# Tuning a minibinder against a TPM domain-containing protein

The target is a TPM domain-containing protein from Betaproteobacteria, and the sequence here may cover just one domain of it.

Target sequence: MQLKRALKHLCTPDFVALKAFPAATLDRIEQAIGCSERTHRGELRFALEAGMEPVDVLRGMTPRDRALQLFAALRVWDTEENSGVLVYLQLVDRRIEIVADRGIARLVAQAQWDAICRRMEAAFRGGDFVGGTLAAVGEITQLLAQHFPAGDANPDELPDRPAIIA

The starting design, an 86-residue helical minibinder: MEELLEVVREPLKGYAEIIGDEGFVEDVLEVIREARRDPRKGEEMRKRLEKRMKRKLFKSAETEQEYRMAVRSVRRARMLMRLLAA

Co-folded model of the target and the binder:
Amino acid sequence: MQLKRALKHLCTPDFVALKAFPAATLDRIEQAIGCSERTHRGELRFALEAGMEPVDVLRGMTPRDRALQLFAALRVWDTEENSGVLVYLQLVDRRIEIVADRGIARLVAQAQWDAICRRMEAAFRGGDFVGGTLAAVGEITQLLAQHFPAGDANPDELPDRPAIIA
Amino acid sequence: MEELLEVVREPLKGYAEIIGDEGFVEDVLEVIREARRDPRKGEEMRKRLEKRMKRKLFKSAETEQEYRMAVRSVRRARMLMRLLAA
């Protein structure tokens, strides 16, 4: 609903996401998520986006609203135990949202997810995109491994590489 | 109007950096200002700036994703300049 916010989203190029998360950084995150998923039977997915569609911003779409859309679009719901977790990085609004599916959300207080988001946001303000993201992977891994520890067989998982939404 | 131009100045620096063109931000703002004074001249300036932008972004695009990002970026820059010129 805010004109100024919509203009910021409109005029921020998608390439900003590649600058903040170059291929080497994406490789490191992908490896960390892959290693993480050997310790648990849940799923962890990252998505990052620079500008959202300006018409959606004008209609009042929040970073949380967008994260919920992407949770569905990236099929993070597609787990046997409803144990998927999406971390959404909205680079223009400088917001991080974690959407946890029902199976893990009922076991982890919202305040724990919020604390992870605030720590990531603090690292990103300091320019440490890779360190902040890897720390969050570790923290979320501990939660998933605690409640959904790995078994003998793991079904096909979602892609480990962060999705760059464009 | 000048308040809105200041809002977009900082995010437009992203374009200047990515395409390696230090003058890009001020050129976008000048297109908008000129289009408000003289729509025909502003349109000519916008087209030239878009052509410059396309050349830089598509030269560096190596993947399907980067190509799609370049197309979208040009479209959004055009939309921005037309919106603020109105």
């Amino acid at each position: 609903m805010q004109l100024k916010r919509a203009l910021k989203h409109l005029c921020t190029p998608d390439f900003v996401a590649l600058k903040a998360f170059p291929a080497a950084t994406l490789d490191r995150i992908e490896q960390a998520i892959g290693c993480s998923e050997r310790t648990h039977r849940g799923e962890l997915r990252f998505a990052l986006e620079a500008g959202m569609e300006p018409v959606d911003v004008l209609r009042g779409m929040t970073p949380r609203d967008r994260a919920l859309q992407l949770f569905a679009a990236l099929r993070v719901w597609d787990t046997e135990e409803n144990s998927g977790v999406l971390v959404y990085l909205q680079l223009v609004d400088r917001r991080i949202e974690i959407v946890a599916d029902r199976g893990i959300a009922r076991l982890v207080a919202q305040a724990q997810w919020d604390a992870i988001c605030r720590r990531m946001e603090a690292a990103f303000r300091g320019g440490d995109f890779v360190g902040g993201t890897l720390a969050a992977v570790g923290e979320i891994t501990q939660l998933l491994a605690q409640h959904f520890p790995a078994g003998d067989a793991n079904p096909d998982e979602l892609p480990d590489r962060p999705a760059i939404i464009a | 109007m000048e308040e809105l131009l200041e809002v977009v100045r900082e995010p437009l620096k992203g374009y200047a950096e990515i395409i390696g063109d230090e003058g890009f931000v001020e050129d976008v703002l000048e297109v908008i200002r000129e289009a408000r004074r003289d729509p025909r001249k502003g349109e000519e300036m916008r087209k030239r700036l878009e052509k410059r932008m396309k050349r830089k972004l598509f030269k560096s695009a190596e993947t399907e994703q980067e190509y799609r990002m370049a197309v979208r970026s040009v479209r959004r820059a055009r939309m921005l300049m037309r919106l603020l010129a109105a």

The site runs along the target's N-terminal stretch from Leu3 to Lys19, which is mostly helical, and takes in Gly51 to Pro54 and the C-terminal Ile164 to Ala166. The binder faces it with helices 1 and 4. Every structure and binding outcome here is computed, not measured.

Each variant is made from, and compared with, the current lead, initially the starting design.

## Variant 1: p.Leu84Phe

Binder Leu84, late in helix 4, packs against target Leu7. With phenylalanine there, computed binding is essentially unchanged, and the lead stays. The ring makes no steady target contact, which suggests that this position contributes little.

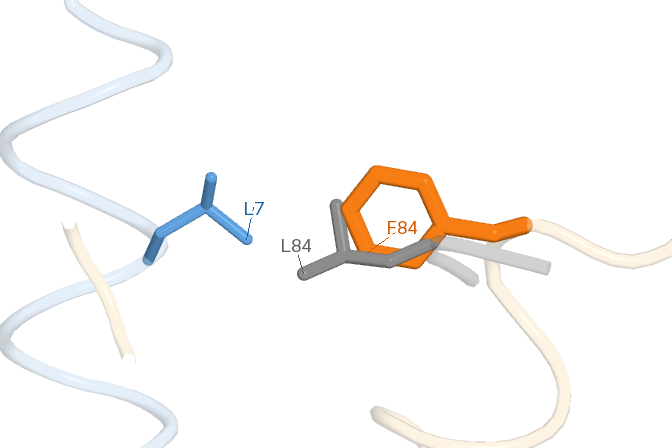
Close-up of p.Leu84Phe near target Leu7, with the old side chain gray, the new one orange and target residues blue. Dashes in these pictures mark polar contacts in a single prediction; only those that persist from model to model count as bonds in the text.

## Variant 2: p.Tyr15Glu and p.Arg76Phe

Binder Tyr15 rests on target Cys11 and Pro13. Binder Arg76 hydrogen-bonds to the backbone of target His9, Gly51 and Met52, lies against Leu10 and forms a salt bridge with Glu53.

The pair is predicted to impair binding severely and is dropped. No reliable pose emerges. Phenylalanine cannot supply arginine's charge or hydrogen bonds, and glutamate puts a charge where a ring covered nonpolar surface, so either could be responsible.

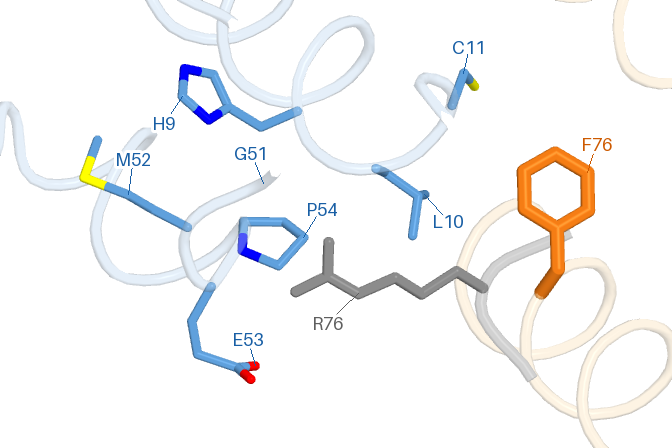
Close-up of p.Arg76Phe with target His9 to Cys11 and Gly51 to Pro54.

## Variant 3: p.Ser60Val and p.Gln65Leu

Binder Ser60, in helix 3, has no steady target contact, while Gln65, in helix 4, only grazes target Ile164. This variant is a better predicted binder and becomes the current lead.

Val60 still makes no steady contact, but Leu65 packs against Ile164. Binder Arg76 loses its hydrogen bond to target His9. The new hydrophobic pairing is a plausible explanation, although neither substitution is tested alone.

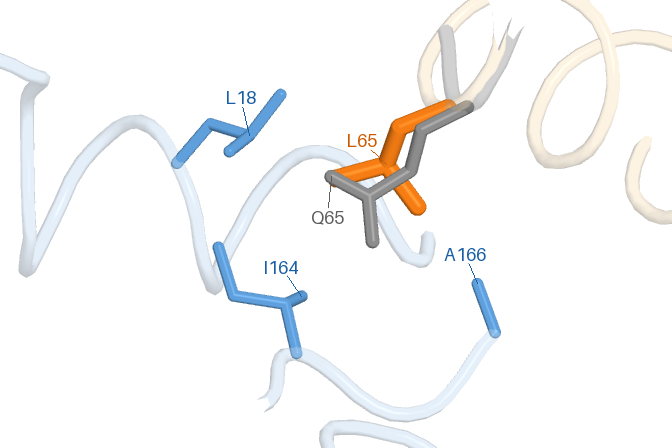
Close-up of p.Gln65Leu with target Leu18, Ile164 and Ala166.

## Variant 4: p.Glu66Thr

In the current lead, binder Glu66 of helix 4 lies against target Phe15 and Leu18. Threonine leaves computed binding about level and is not kept. It touches Phe15 but not Leu18, and binder Arg76 loses its hydrogen bond to target Met52. Neither those lost contacts nor the negative charge appears essential.

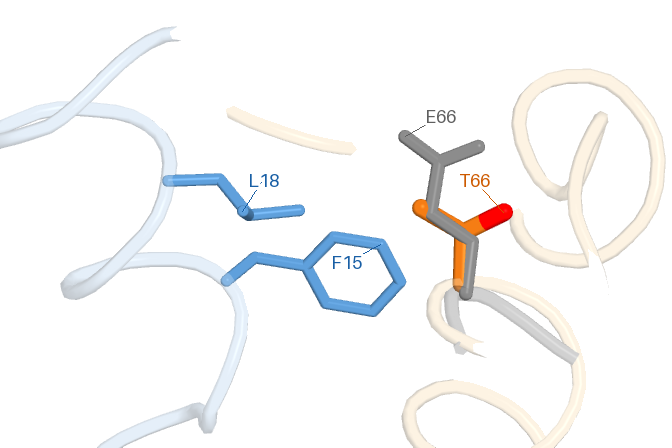
Close-up of p.Glu66Thr with target Phe15 and Leu18.

## Variant 5: p.Ala70Leu

Binder Ala70, also in helix 4, just brushes target Phe15. With leucine, computed binding goes down sharply, so alanine stays. Leu70 likewise only brushes Phe15, and the contacts do not explain the drop. One possibility is that the larger side chain disturbs the binder's own packing.

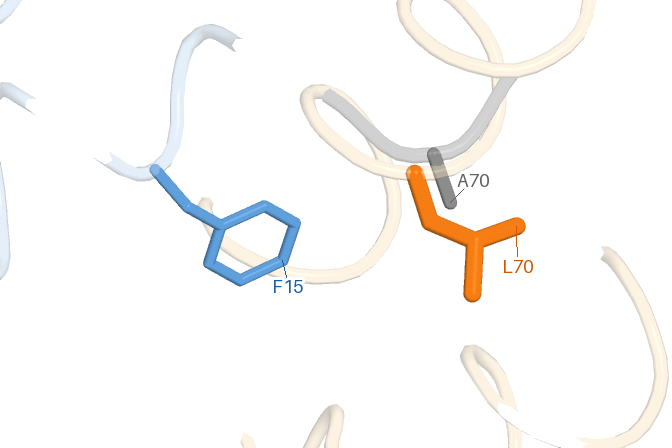
Close-up of p.Ala70Leu beside target Phe15.

## Variant 6: p.Lys41Leu and p.Glu66Thr

Binder Lys41, in helix 3, has no steady contact with the target, and Glu66 touches target Phe15 and Leu18. Predicted binding hardly moves, and neither substitution is carried forward. Leu41 stays off the interface, while Thr66 again keeps only Phe15. Since Thr66 was neutral alone, Leu41 seems to add nothing.

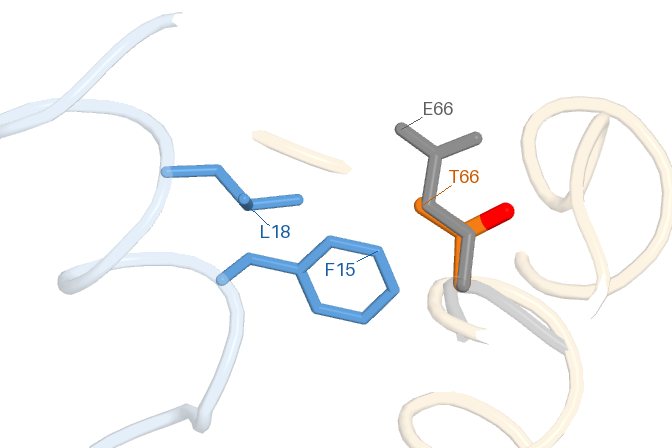
Close-up of p.Glu66Thr in this double variant, with target Phe15 and Leu18.

## Variant 7: p.Val8Tyr

Binder Val8, in helix 1, sits against target Leu7 and Cys11. Tyrosine is predicted to weaken binding greatly and is discarded.

The ring reaches the same residues, but its neighbors pay. Binder Leu4 loses target Leu3 and Leu7, and binder Val7 loses target Lys8, although binder Leu83 gains contact with Leu7. The bulky ring probably levers the start of helix 1 away from the target.

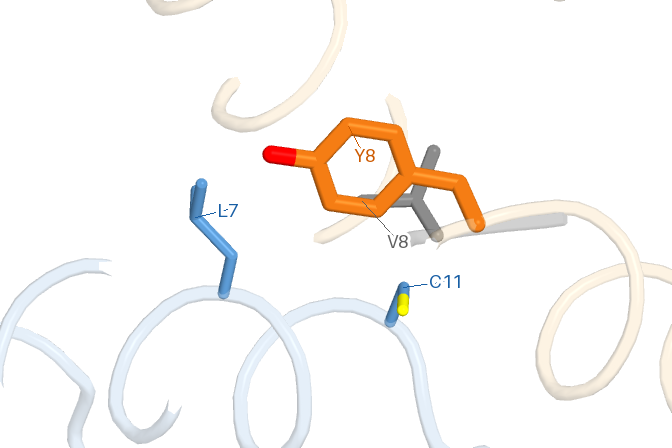
Close-up of p.Val8Tyr with target Leu7 and Cys11.

## Variant 8: p.Ser73Gly

Binder Ser73, in helix 4, makes only glancing contact with target Phe15. Glycine is predicted to improve binding, and this variant takes over as the current lead.

Gly73 has no steady target contact, and binder Arg76 loses its hydrogen bond to target Met52, so the contacts offer no explanation. Glycine usually destabilizes a helix, but here removing the side chain may let the surfaces settle together or avoid burying a hydroxyl.

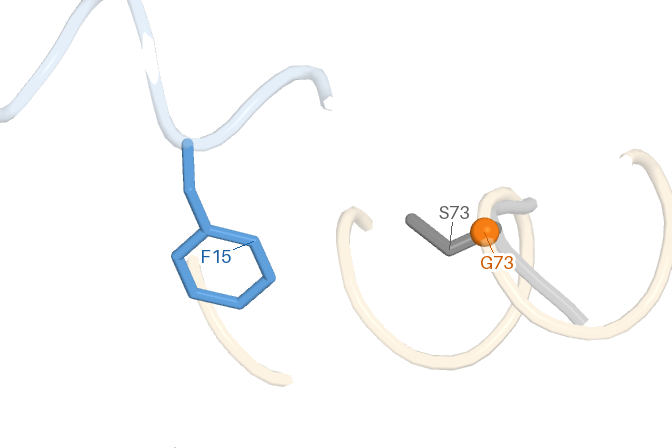
Close-up of p.Ser73Gly beside target Phe15.

## Variant 9: p.Gly14Leu

Binder Gly14, in helix 1, is only marginally in contact with target Pro13. The leucine variant is neither a better nor a poorer predicted binder, and the lead is unchanged. Leu14 does pack on Pro13, so there seems to be room here, but an added contact need not bring a gain.

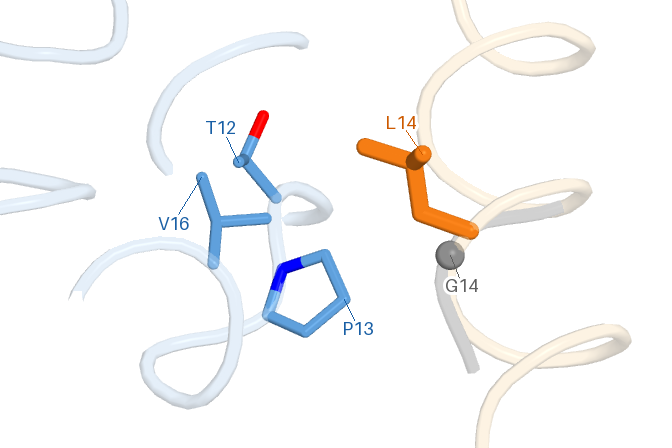
Close-up of p.Gly14Leu with target Thr12, Pro13 and Val16.

## Variant 10: p.Glu3Asp and p.Leu12Phe

In helix 1, binder Glu3 lies along target Lys4 and forms a salt bridge with it, while binder Leu12 now only skims target Cys11. Computed binding goes down, and both substitutions are left behind.

Asp3 has no steady contact, probably because it is a methylene shorter, whereas Phe12 packs against Cys11. The lost salt bridge may be the cost, but crowding by the ring cannot be excluded.

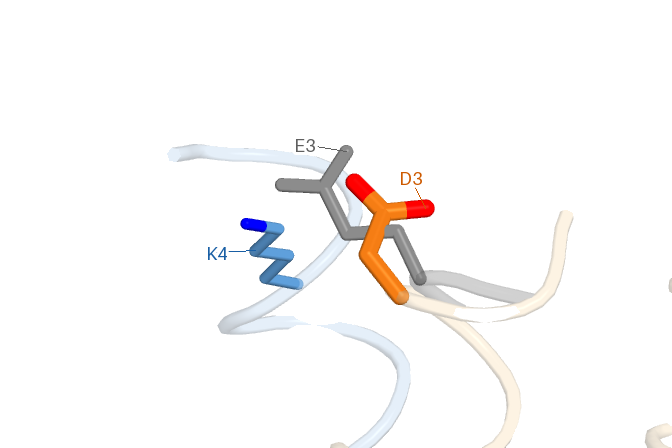
Close-up of p.Glu3Asp near target Lys4.

## Variant 11: p.Glu17Met and p.Arg76Ile

Binder Glu17 forms a salt bridge with target Lys19. Binder Arg76 now touches target Leu10, hydrogen-bonds to the Gly51 backbone and pairs with Glu53.

The result is a far poorer predicted binder and is not adopted. The complex cannot be placed with confidence. Both substitutions trade a charged partner for a nonpolar side chain. As in variant 2, losing Arg76 is a suspect, but the second change prevents a firm assignment.

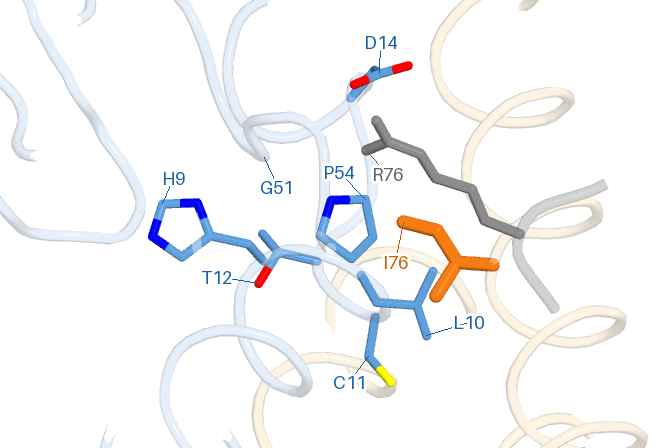
Close-up of p.Arg76Ile laid onto the earlier design's pose, with target His9 to Thr12, Asp14, Gly51 and Pro54.

## Variant 12: p.Glu66Met and p.Leu83Phe

Binder Glu66 contacts target Phe15 and Leu18, and binder Leu83, late in helix 4, lightly touches target Leu7. Computed binding holds roughly steady, so the lead stands.

Met66 keeps only Phe15, Phe83 packs against Leu3 and Leu7, and binder Pro11 picks up target Thr12. Both positions look permissive, though opposing effects could be cancelling.

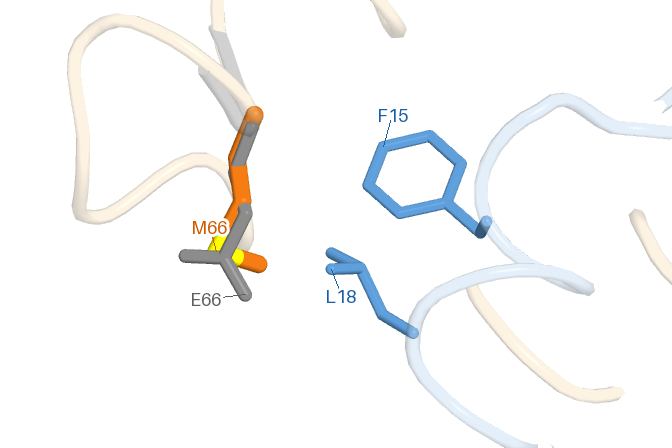
Close-up of p.Glu66Met with target Phe15 and Leu18.

## Variant 13: p.Arg76Lys

Here binder Arg76, with its contacts to target Leu10, Gly51 and Glu53, changes alone. Lysine makes no appreciable difference to predicted binding, and arginine is retained.

Lys76 still lies on Leu10 and hydrogen-bonds to the His9 and Met52 backbone, but lacks the Gly51 bond and the Glu53 salt bridge. Binder Pro11 gains target Thr12, and binder Arg72 shifts its packing from target Ala166 to Asp14. A long, positive side chain that donates hydrogen bonds to backbone carbonyls seems to matter more than the exact partners.

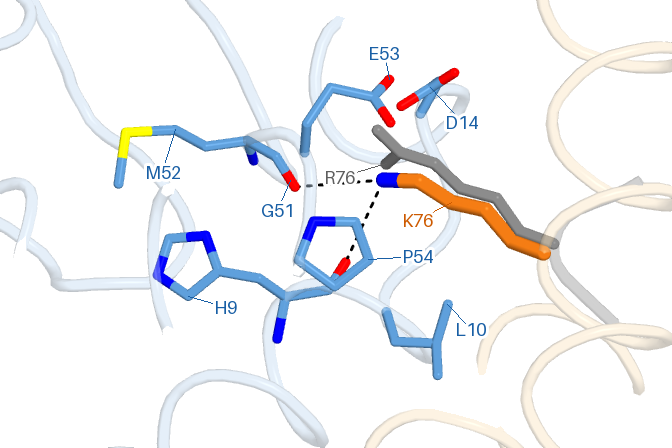
Close-up of p.Arg76Lys with target His9, Leu10, Asp14 and Gly51 to Pro54.

## Variant 14: p.Val8Ile

Binder Val8 is nestled against target Leu7 and Cys11. With isoleucine, computed binding stays much the same, and valine remains. Ile8 preserves both contacts. The space apparently accepts an extra carbon, though not tyrosine's ring.

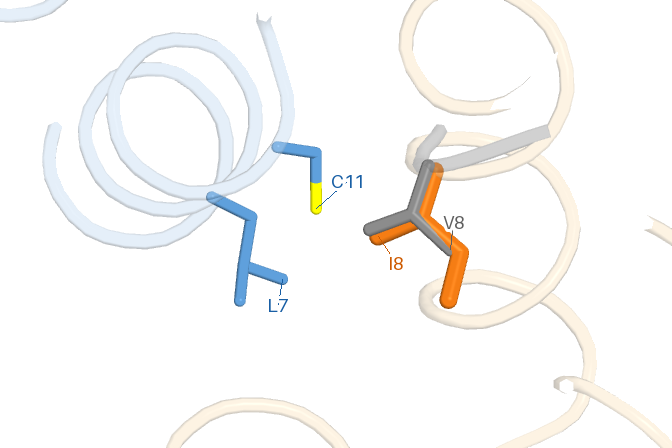
Close-up of p.Val8Ile with target Leu7 and Cys11.

## Variant 15: p.Leu65Met and p.Leu80Phe

In helix 4, binder Leu65 meets target Ile164, and binder Leu80 covers target Leu10 and Cys11. Together the substitutions are predicted to weaken binding, and they are set aside. Both new side chains keep the same partners, so the contacts leave the decline unexplained. Either flexible methionine or bulky phenylalanine may fit less well than leucine.

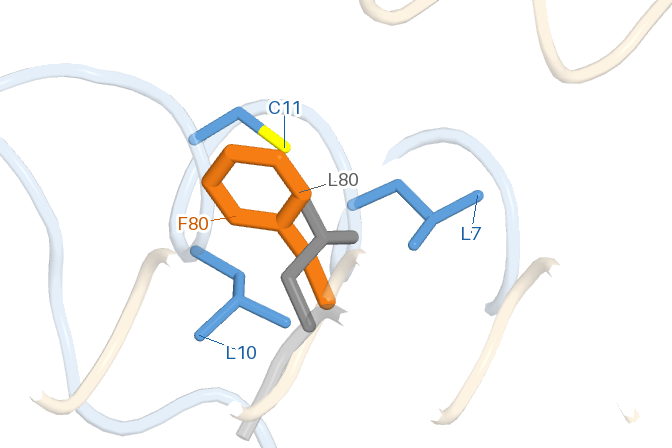
Close-up of p.Leu80Phe with target Leu7, Leu10 and Cys11.

## The final design and what the target wants

The best design is variant 8, carrying p.Ser60Val, p.Gln65Leu and p.Ser73Gly. It is a far better predicted binder than the start, with a confidently modelled interface.

Final sequence: MEELLEVVREPLKGYAEIIGDEGFVEDVLEVIREARRDPRKGEEMRKRLEKRMKRKLFKVAETELEYRMAVRGVRRARMLMRLLAA

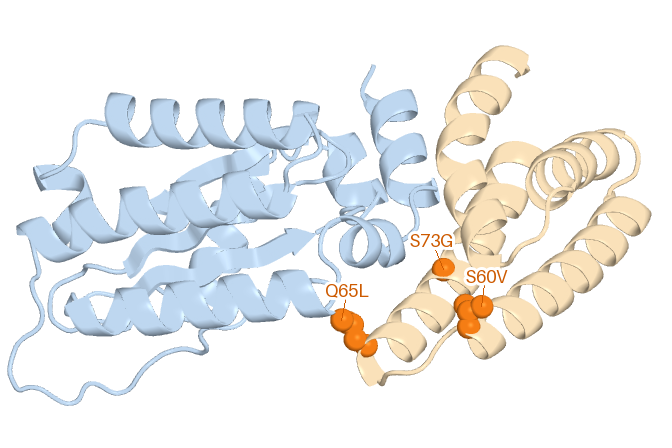
The whole final complex, with the target pale blue, the binder pale orange and side chains that differ from the start as orange spheres.

The predictions favor aliphatic side chains over the target's N-terminal helix. Binder Leu4, Val7, Val8, Met79 and Leu80 cover the stretch from target Leu3 to Cys11, with valine or isoleucine suiting position 8. Further along, binder Tyr15, Ile18, Leu57 and Met69 gather around target Pro13 and Phe15, and Leu65 meets Ile164. Small residues are favored near Phe15, with alanine at binder position 70 and glycine at 73.

The polar part of the modelled interface centers on binder Arg72, which pairs with target Asp14 and Glu53, and on arginine or lysine at position 76. Binder Glu3 and Glu17 meet target Lys4 and Lys19, though their individual worth is untested.

Binder positions 14, 41, 66, 83 and 84 appear tolerant, with no predicted gain from the substitutions tried. The predictions argue against tyrosine at 8 and leucine at 70 and, less certainly because those changes came in pairs, against a nonpolar residue at 76, a shorter acid at 3 or replacing the leucines at 65 and 80.